A nanobody against a Lamiales DNA helicase

The surface this nanobody covers lies mostly near the start of the target chain, where beta strands and their neighbouring loops offer a mix of charged and hydrophobic side chains. The target is a DNA helicase from the plant order Lamiales, possibly just one domain of it. Every structure and binding outcome here is a computer prediction, not a measurement.

The target sequence: MKTKIRKYEVAVNSHELYGVFVDDEEIETLVTCYPTSVNDWINNTEALNECRLHRLIVGLDVEWRPTFKANSIQPLATLQLCVGKSCLIFQIIHAKRIPSQLKKFLGDPDYTFVGVGIENDVRKLRNDYGLKVADTRDLRSWAAKELDRKELGRSSLKVLAGEVLGEDLAKPTNITLSSWDNRSLTKAQVSYACLDAYFSFEIGRQLSAWY

The starting nanobody: EVQLVESGGGLVQAGGSLRLFCAASGFTFSSSTRAWLRQAPGKRREWVADIDPDGGTYYADSVKDRFTISRDNAKNTVSLQMNSLKPEDTAIYFCARQRPLLFFRPLGPEELFAYWGQGTQVTVSS

The predicted pose of the binder on its target:
């Protein structure tokens, strides 16, 4: 798997636009801490997927600053949502308010949010920001059932990407353990966050097609 | 009024080197993505390289490891160092600026890069 990232020039200060490439395919990635840019991403995503909103699959992932100190709890710094080749990286820790359309989007029972260990992510979203996610499915248990391979129920996103998609997803420790609460994310952080959400989406899409 | 002026073209033997320059005015240089594109005779204009506001560089596969794009914000210039030149590099080279986006929409390379110079000819003899 060959990946690259490029940053686009933007006419506004409310968000950044990146192209995250997997081989020859671009994942259009919007990075923002502004509620209006989040609402715009959601509106565009729902418009582009109008014919499948009754059964929409959404890749969901989160990041936060790691800590090694006892009793130090860090809030979620970023929330990633991916549908198809469109990814949002919402720097929720820096947002002045929670976008109203984000609450509606996460709370829609017709949408299925997918990820590895997604129950922990959803719990943190609720605890840190009061956000509820109506319908989730953990990719580990889903893949274990669909492939009749019990061991996948405890596997990583990297393992699932290999088993379901035939892709070798890199998970570098220096990015995993990076400062996700910085105001400006590095290109490496943007690429990492986008790819985790995208592969969560793509694995979920593939598993749904097997049924 | 955006103005872009290319220079540094010429005739060079295969395997040689050439450095192109682009002088710019009429926009905030440090916040822009600047690009080089080229058009060979009878072919469509193709993207060669660009440099983003953060200094990140990106290259077409055909020129990777041979060409180097750089910028000098104090002089409002962008340059393209071209090494190991091949006859297939013969083209008019254009300096361009990426169109500032509001949001993603379907754009081909010609719509993505706006504000073109007149071009400078590079001819590589065999």
């Amino acid at each position: 798997m060959k990946t690259k990232i490029r940053k686009y020039e933007v006419a506004v200060n409310s968000h950044e636009l990146y192209g995250v490439f997997v081989d020859d395919e671009e994942i259009e990635t919007l990075v923002t801490c502004y509620p209006t840019s989040v609402n715009d991403w959601i509106n565009n995503t729902e418009a582009l997927n109008e014919c499948r909103l009754h059964r929409l699959i959404v890749g969901l992932d989160v990041e936060w600053r790691p800590t090694f100190k006892a009793n130090s709890i860090q809030p979620l710094a970023t929330l990633q949502l991916c549908v198809g080749k469109s990814c949002l990286i919402f720097q929720i820790i820096h947002a002045k308010r929670i976008p109203s359309q984000l609450k509606k989007f996460l709370g829609d029972p017709d949408y299925t949010f997918v990820g590895v260990g997604i129950e922990n992510d959803v719990r943190k979203l609720r605890n840190d920001y009061g956000l509820k996610v109506a319908d989730t499915r953990d990719l580990r248990s889903w893949a274990a059932k669909e492939l009749d391979r019990k061991e996948l129920g405890r596997s990583s996103l990297k393992v699932l990407a290999g088993e379901v998609l035939g892709e070798d997803l890199a998970k570098p420790t220096n990015i995993t353990l990076s400062s996700w609460d910085n105001r400006s994310l590095t290109k490496a952080q943007v690429s990492y966050a986008c790819l985790d959400a995208y592969f969560s989406f793509e694995i979920g899409r593939q598993l749904s097609a097997w049924y | 009024e955006v103005q872009l002026v290319e220079s540094g073209g010429g005739l060079v033997q295969a395997g040689g080197s050439l450095r192109l320059f682009c002088a710019a005015s009429g926009f905030t240089f440090s916040s822009s993505t600047r690009a080089w594109l080229r058009q060979a005779p009878g072919k469509r204009r193709e993207w060669v390289a660009d440099i983003d506001p953060d200094g990140g560089t990106y290259y077409a596969d055909s020129v990777k490891d041979r060409f180097t794009i750089s910028r000098d914000n104090a002089k409002n210039t962008v340059s393209l160092q071209m090494n190991s030149l091949k006859p297939e590099d013969t083209a008019i080279y254009f300096c361009a600026r990426q169109r500032p986006l509001l949001f993603f929409r379907p754009l081909g390379p010609e719509e993505l890069f706006a504000y073109w110079g007149q071009g400078t000819q590079v001819t590589v003899s065999s």

Residues are numbered sequentially along each chain, without an antibody numbering scheme. Each mutant is built on the best design so far and compared with it.

Is p.Tyr58Ala likely to gain or lose affinity? It removes an aromatic ring from the binder's CDR2 loop, whose partners are unknown because the starting design cannot be placed reliably on the target. It is predicted to lose affinity. The mutant's placement is uncertain too, so no contact explains the loss.

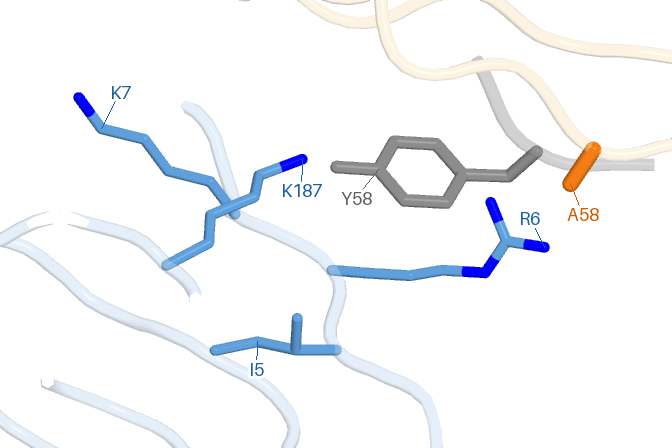
The p.Tyr58Ala site, with the old side chain in gray, the new one in orange and target residues Ile5, Arg6, Lys7 and Lys187 in blue. These views use one predicted model apiece and draw its polar contacts as dashes; the text goes by what most predictions agree on, which may be fewer bonds.

Does p.Leu101Ile/p.Phe113Gln, which changes two CDR3 residues with no established contacts, bind more tightly than the start? No, less tightly, according to the prediction. The binding geometry remains unresolved, and the cost could come from reshaping the leucine, replacing the ring with a polar amide, or both.

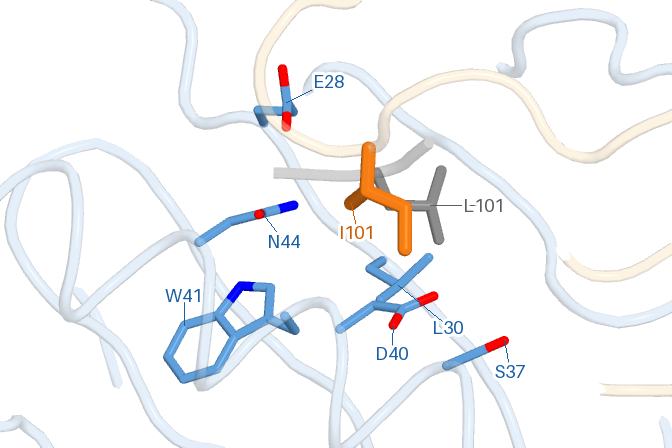
The p.Leu101Ile site, with the old binder laid onto the new pose, and target Glu28, Leu30, Ser37, Asp40, Trp41 and Asn44.

Suppose p.Asp52Glu lengthens an acidic CDR2 side chain, its partners also unknown, by one carbon. What happens to binding? It is expected to weaken. The charge is unchanged, so reach or shape may matter, but there is no dependable structure to check.

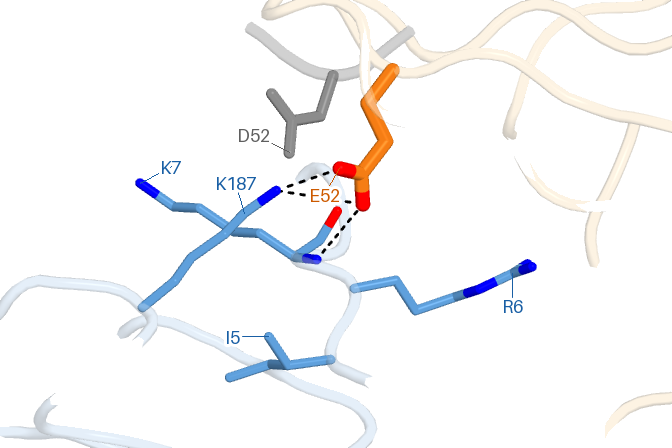
The p.Asp52Glu site with target Ile5, Arg6, Lys7 and Lys187.

Would p.Pro100Leu, at a CDR3 proline whose contacts are equally unclear, tighten or loosen the grip? The modelled grip loosens. Proline restricts the backbone and may help shape this loop, though the complex is too uncertain to confirm it.

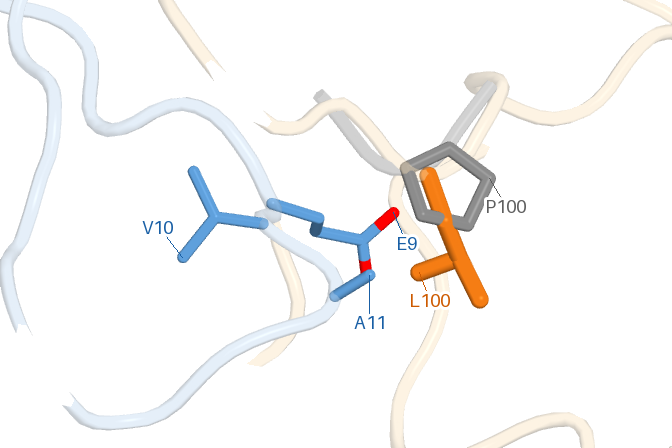
The p.Pro100Leu site with target Glu9, Val10 and Ala11.

In CDR1, p.Ser32His puts an imidazole ring in place of a small serine with no known partner. Is affinity likely to rise or fall? It is predicted to fall. Neither version settles convincingly on the target, so the cause stays open and the start remains the best design so far.

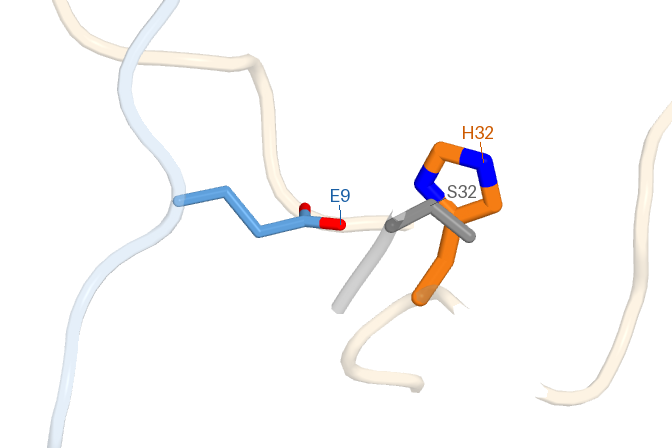
The p.Ser32His site with target Glu9.

Does p.Tyr58Phe, which takes only the hydroxyl off the CDR2 tyrosine with its unresolved contacts, make binding tighter? Yes, far tighter in the prediction, and the mutation is carried forward. The nanobody now has a credible position, with Phe58 lying against target Lys4 and Arg6. Both have long side chains whose hydrocarbon portions can support a ring. Since alanine fares worse than tyrosine, a reasonable reading is that the ring is useful and its hydroxyl is poorly accommodated.

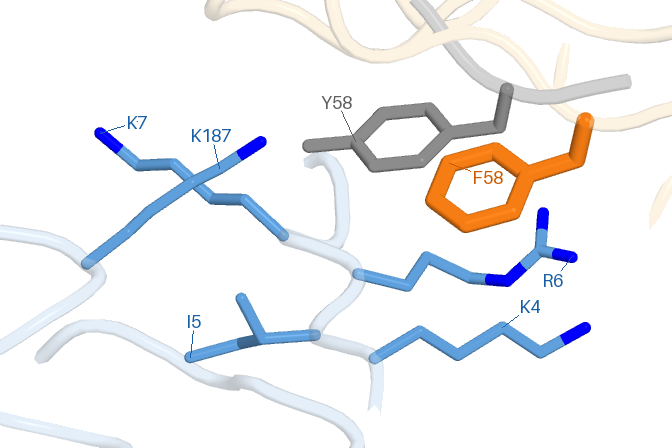
The p.Tyr58Phe site with target Lys4, Ile5, Arg6, Lys7 and Lys187.

The binder's Thr33, in CDR1, hydrogen bonds through its backbone to target Glu9. What happens if p.Thr33Asn is introduced? Predicted binding improves, and the mutation is kept. Asn33 retains that bond and adds one to the backbone of target Lys7, which may help fasten the loop to the strand. Other contacts shift as well: binder Phe58 picks up target Phe21, while target Lys7 loses its packing with binder Pro53 and its salt bridge with binder Asp54. The gain may reflect this whole adjustment.

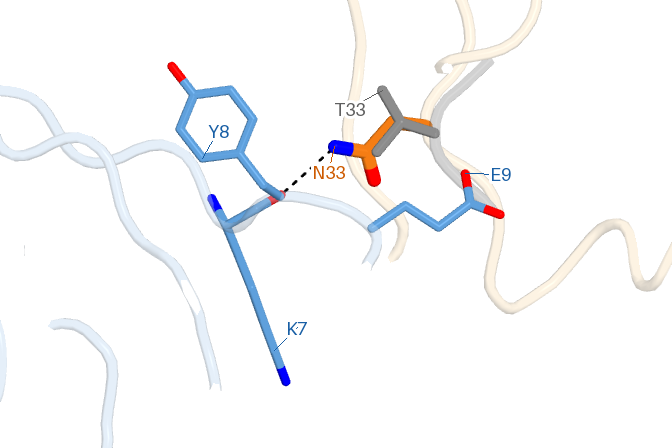
The p.Thr33Asn site with target Lys7, Tyr8 and Glu9.

The binder's Phe58 now rests against target Lys4, Ile5, Arg6 and Phe21. Would p.Phe58Gln tighten or loosen the hold? It loosens the computed hold greatly, so phenylalanine stays. Glutamine keeps only the contact with Arg6. A flexible polar side chain probably cannot replace the broad, nonpolar face of the ring, which fits alanine's poor showing too.

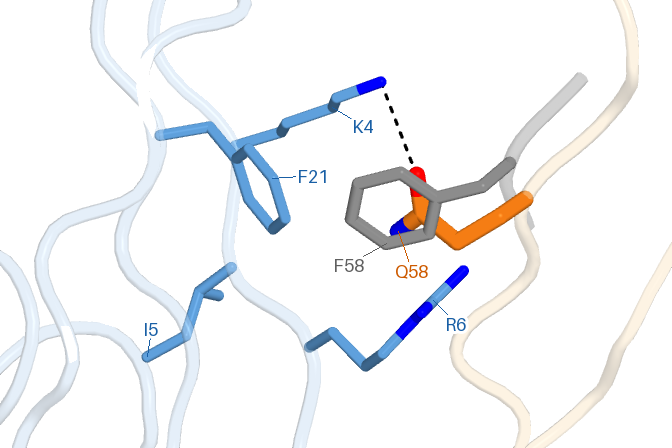
The p.Phe58Gln site with target Lys4, Ile5, Arg6 and Phe21.

In CDR3, Leu102 sits against target Val12, and its backbone hydrogen bonds to target His15. Is p.Leu102Ile likely to gain or lose affinity? Likely neither: predicted affinity holds about level, and the mutation is not adopted here. Isoleucine makes the same two contacts, as seems reasonable for a hydrophobic side chain of equal size.

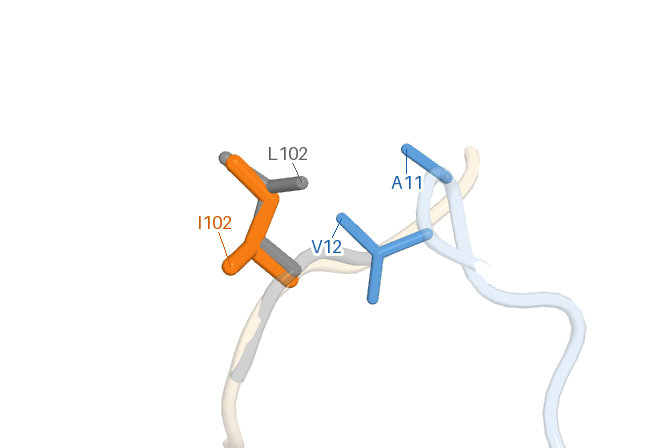
The p.Leu102Ile site with target Ala11 and Val12.

The binder's Ser32 only grazes target Glu9. Does p.Ser32Ala, which removes its hydroxyl, bind more tightly than the best design so far? No, it is modelled to bind less tightly and is set aside. Alanine grazes Glu9 just as serine does, so the contacts do not explain the difference.

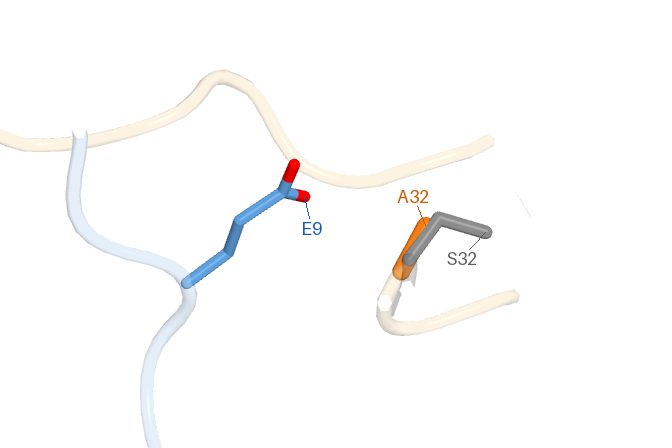
The p.Ser32Ala site with target Glu9.

In CDR2, Pro53 has no lasting contact with the target, and Gly56 just brushes target Lys187. Suppose both change, as p.Pro53Ser/p.Gly56Asp. How does binding respond? It is predicted to improve, and both mutations go forward. Ser53 lightly touches target Lys7, while Asp56 forms a salt bridge with Lys187. Pairing a carboxylate with that positive lysine is an appealing explanation, but losing the proline could also let the loop adjust, and neither mutation is tested alone.

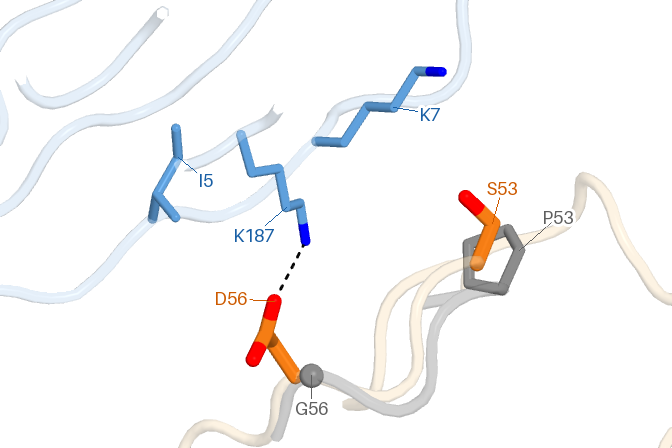
The p.Pro53Ser/p.Gly56Asp sites with target Ile5, Lys7 and Lys187.

The binder's Asn33 still hydrogen bonds to target Glu9 and to the backbone of target Lys7. Would the reversal p.Asn33Thr tighten or loosen the grip? Neither, by the prediction, so asparagine stays. Threonine now makes both bonds, and binder Asp52 gains packing against Lys7. The bond to the Lys7 backbone may matter more than which small polar residue supplies it, and with CDR2 altered, threonine can apparently do the job.

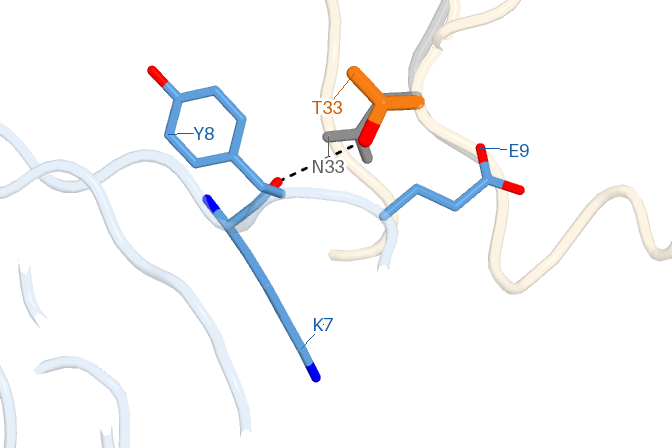
The p.Asn33Thr site with target Lys7, Tyr8 and Glu9.

Is affinity likely to be gained or lost with p.Ser32Asn, which puts an amide where the binder's serine skims target Glu9? A large loss is predicted, and serine is retained. Asparagine makes the same faint contact, which leaves the drop unexplained. With histidine and alanine also doing worse, CDR1 may depend on serine's combination of small size and a hydroxyl.

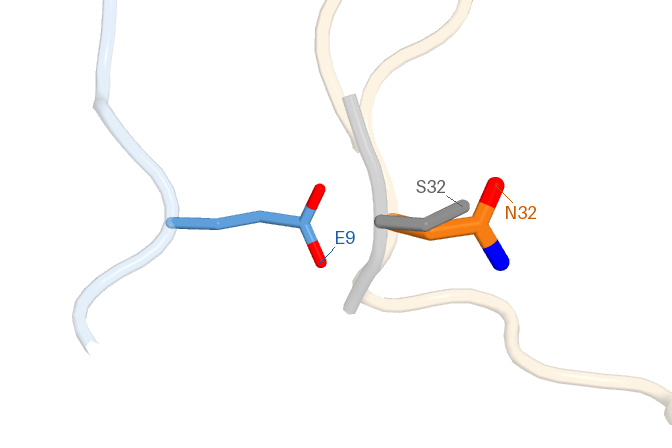
The p.Ser32Asn site with target Glu9.

Phe104, in CDR3, nestles among target Tyr8, Leu17, Tyr18, Glu28 and Thr29. Does the p.Phe104Ile mutant bind more tightly? No, its computed binding is far weaker, and it is dropped. Isoleucine makes only glancing contact with target Glu28 and Asn44. Binder Arg105 gains packing against target Tyr8 and Glu26, plus a salt bridge to the latter, without making up the difference. Hydrophobicity alone seems insufficient here, as a smaller, branched side chain covers much less than the ring does.

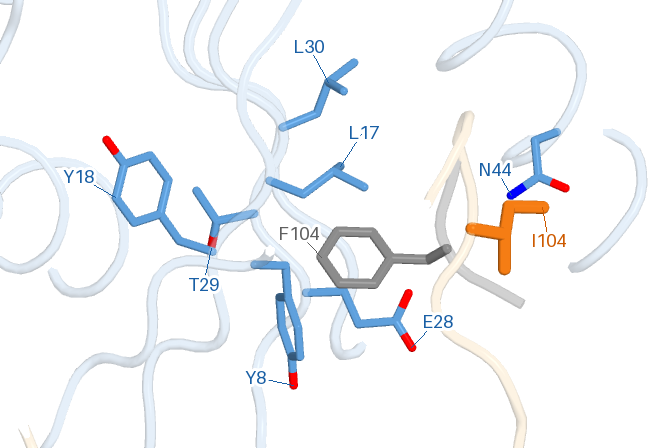
The p.Phe104Ile site with target Tyr8, Leu17, Tyr18, Glu28, Thr29, Leu30 and Asn44.

Arg97, also in CDR3, forms a salt bridge with target Glu9. What would p.Arg97Tyr do to binding? It is expected to weaken it sharply, so arginine stays. Tyrosine finds no stable partner on the target, and although binder Ser32 gains a hydrogen bond to Glu9, binder Phe58 loses target Phe21. The likeliest reason is the missing charge pair, which a neutral hydrogen bond seems unable to replace.

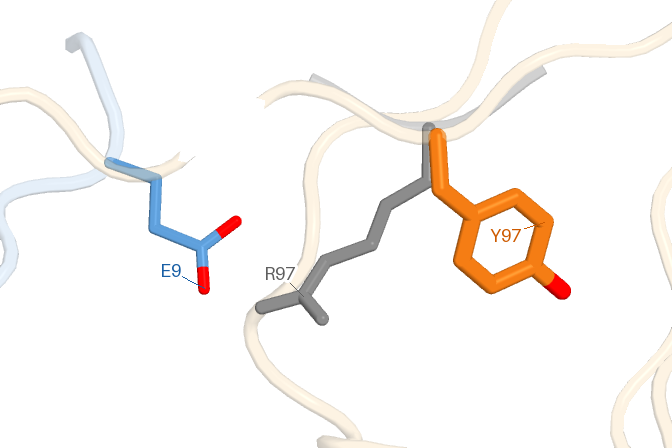
The p.Arg97Tyr site with target Glu9.

In CDR2, Asp54 lies against target Lys187 and forms a salt bridge with it. Would p.Asp54Lys tighten or loosen the grip? The predicted grip is much looser, and aspartate is kept. The new lysine makes no persistent target contact, and binder Phe104 loses touch with target Tyr18. Reversing the charge probably turns attraction to Lys187 into repulsion.

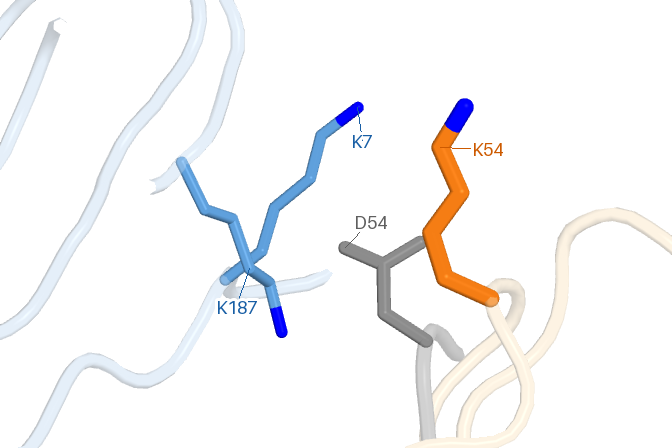
The p.Asp54Lys site with target Lys7 and Lys187.

In the best design so far, which carries Ser53 and Asp56, binder Leu102 has its backbone hydrogen bond to target His15 but no packing against target Val12. Is p.Leu102Ile likely to gain or lose affinity in this setting? It is predicted to gain, and it is kept. Isoleucine preserves the bond and reaches Val12. This may explain why the same swap is neutral earlier: there leucine already touches Val12, whereas here isoleucine supplies a missing contact.

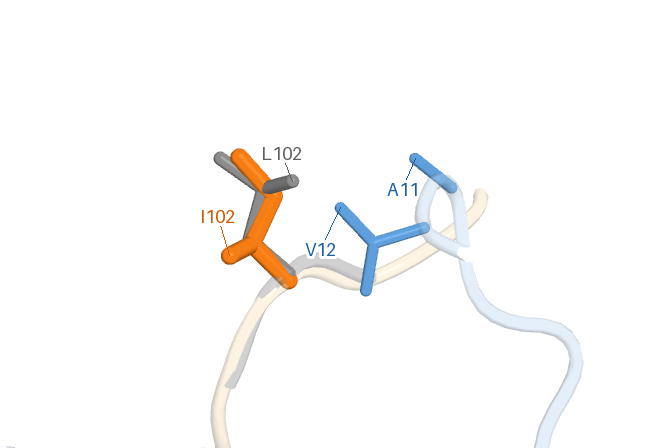
The p.Leu102Ile site with target Ala11 and Val12.

The best design overall is p.Thr33Asn/p.Pro53Ser/p.Gly56Asp/p.Tyr58Phe/p.Leu102Ile. Its predicted binding is far better than that of the start, and its interface is modelled with confidence.

Its sequence: EVQLVESGGGLVQAGGSLRLFCAASGFTFSSSNRAWLRQAPGKRREWVADIDSDGDTFYADSVKDRFTISRDNAKNTVSLQMNSLKPEDTAIYFCARQRPLIFFRPLGPEELFAYWGQGTQVTVSS

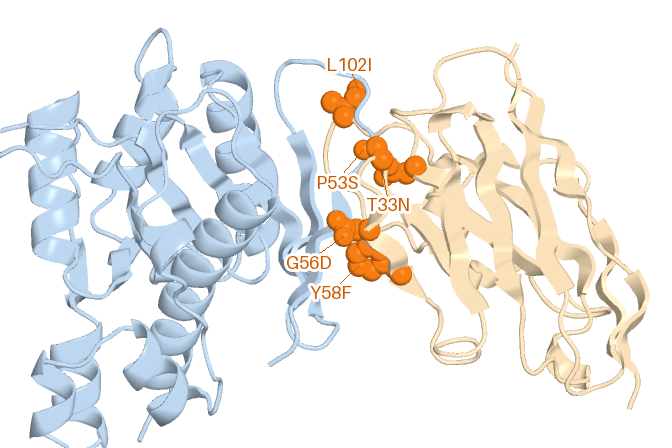
The whole final complex, with the target in pale blue, the binder in pale orange and the side chains that differ from the start as orange spheres.

So what does this target want from a binder? The predictions favor an acidic CDR2 facing the target's basic residues. Binder Asp52, Asp54 and Asp56 all form salt bridges with target Lys187, and binder Asp50 pairs with target Arg6. The charges run the other way at target Glu9, which is met by the binder's positive Arg97.

They also favor phenylalanine at binder positions 58 and 104, the first against target Lys4, Arg6 and Phe21, the second against target Tyr8, Leu17, Glu28 and Thr29. The hydrophobic CDR3 stretch from Pro100 to Phe103 extends the packing, with Leu101 also bonding backbone to backbone with target Glu9 and Ala11. At binder position 102, isoleucine matches or beats leucine, depending on the rest of the design. In CDR1, the preference is for serine at 32 and a small polar residue at 33 that can bond to the backbone of target Lys7.

The changes to avoid, on these predictions, are losing either of those two phenylalanine rings, putting a hydroxyl on the one at binder position 58, making 54 positive, trading the charge at 97 for tyrosine, and replacing Ser32. Glutamate at 52, leucine at 100 and the pair p.Leu101Ile/p.Phe113Gln are also disfavored, though they are tested only where the binder's position on the target is uncertain.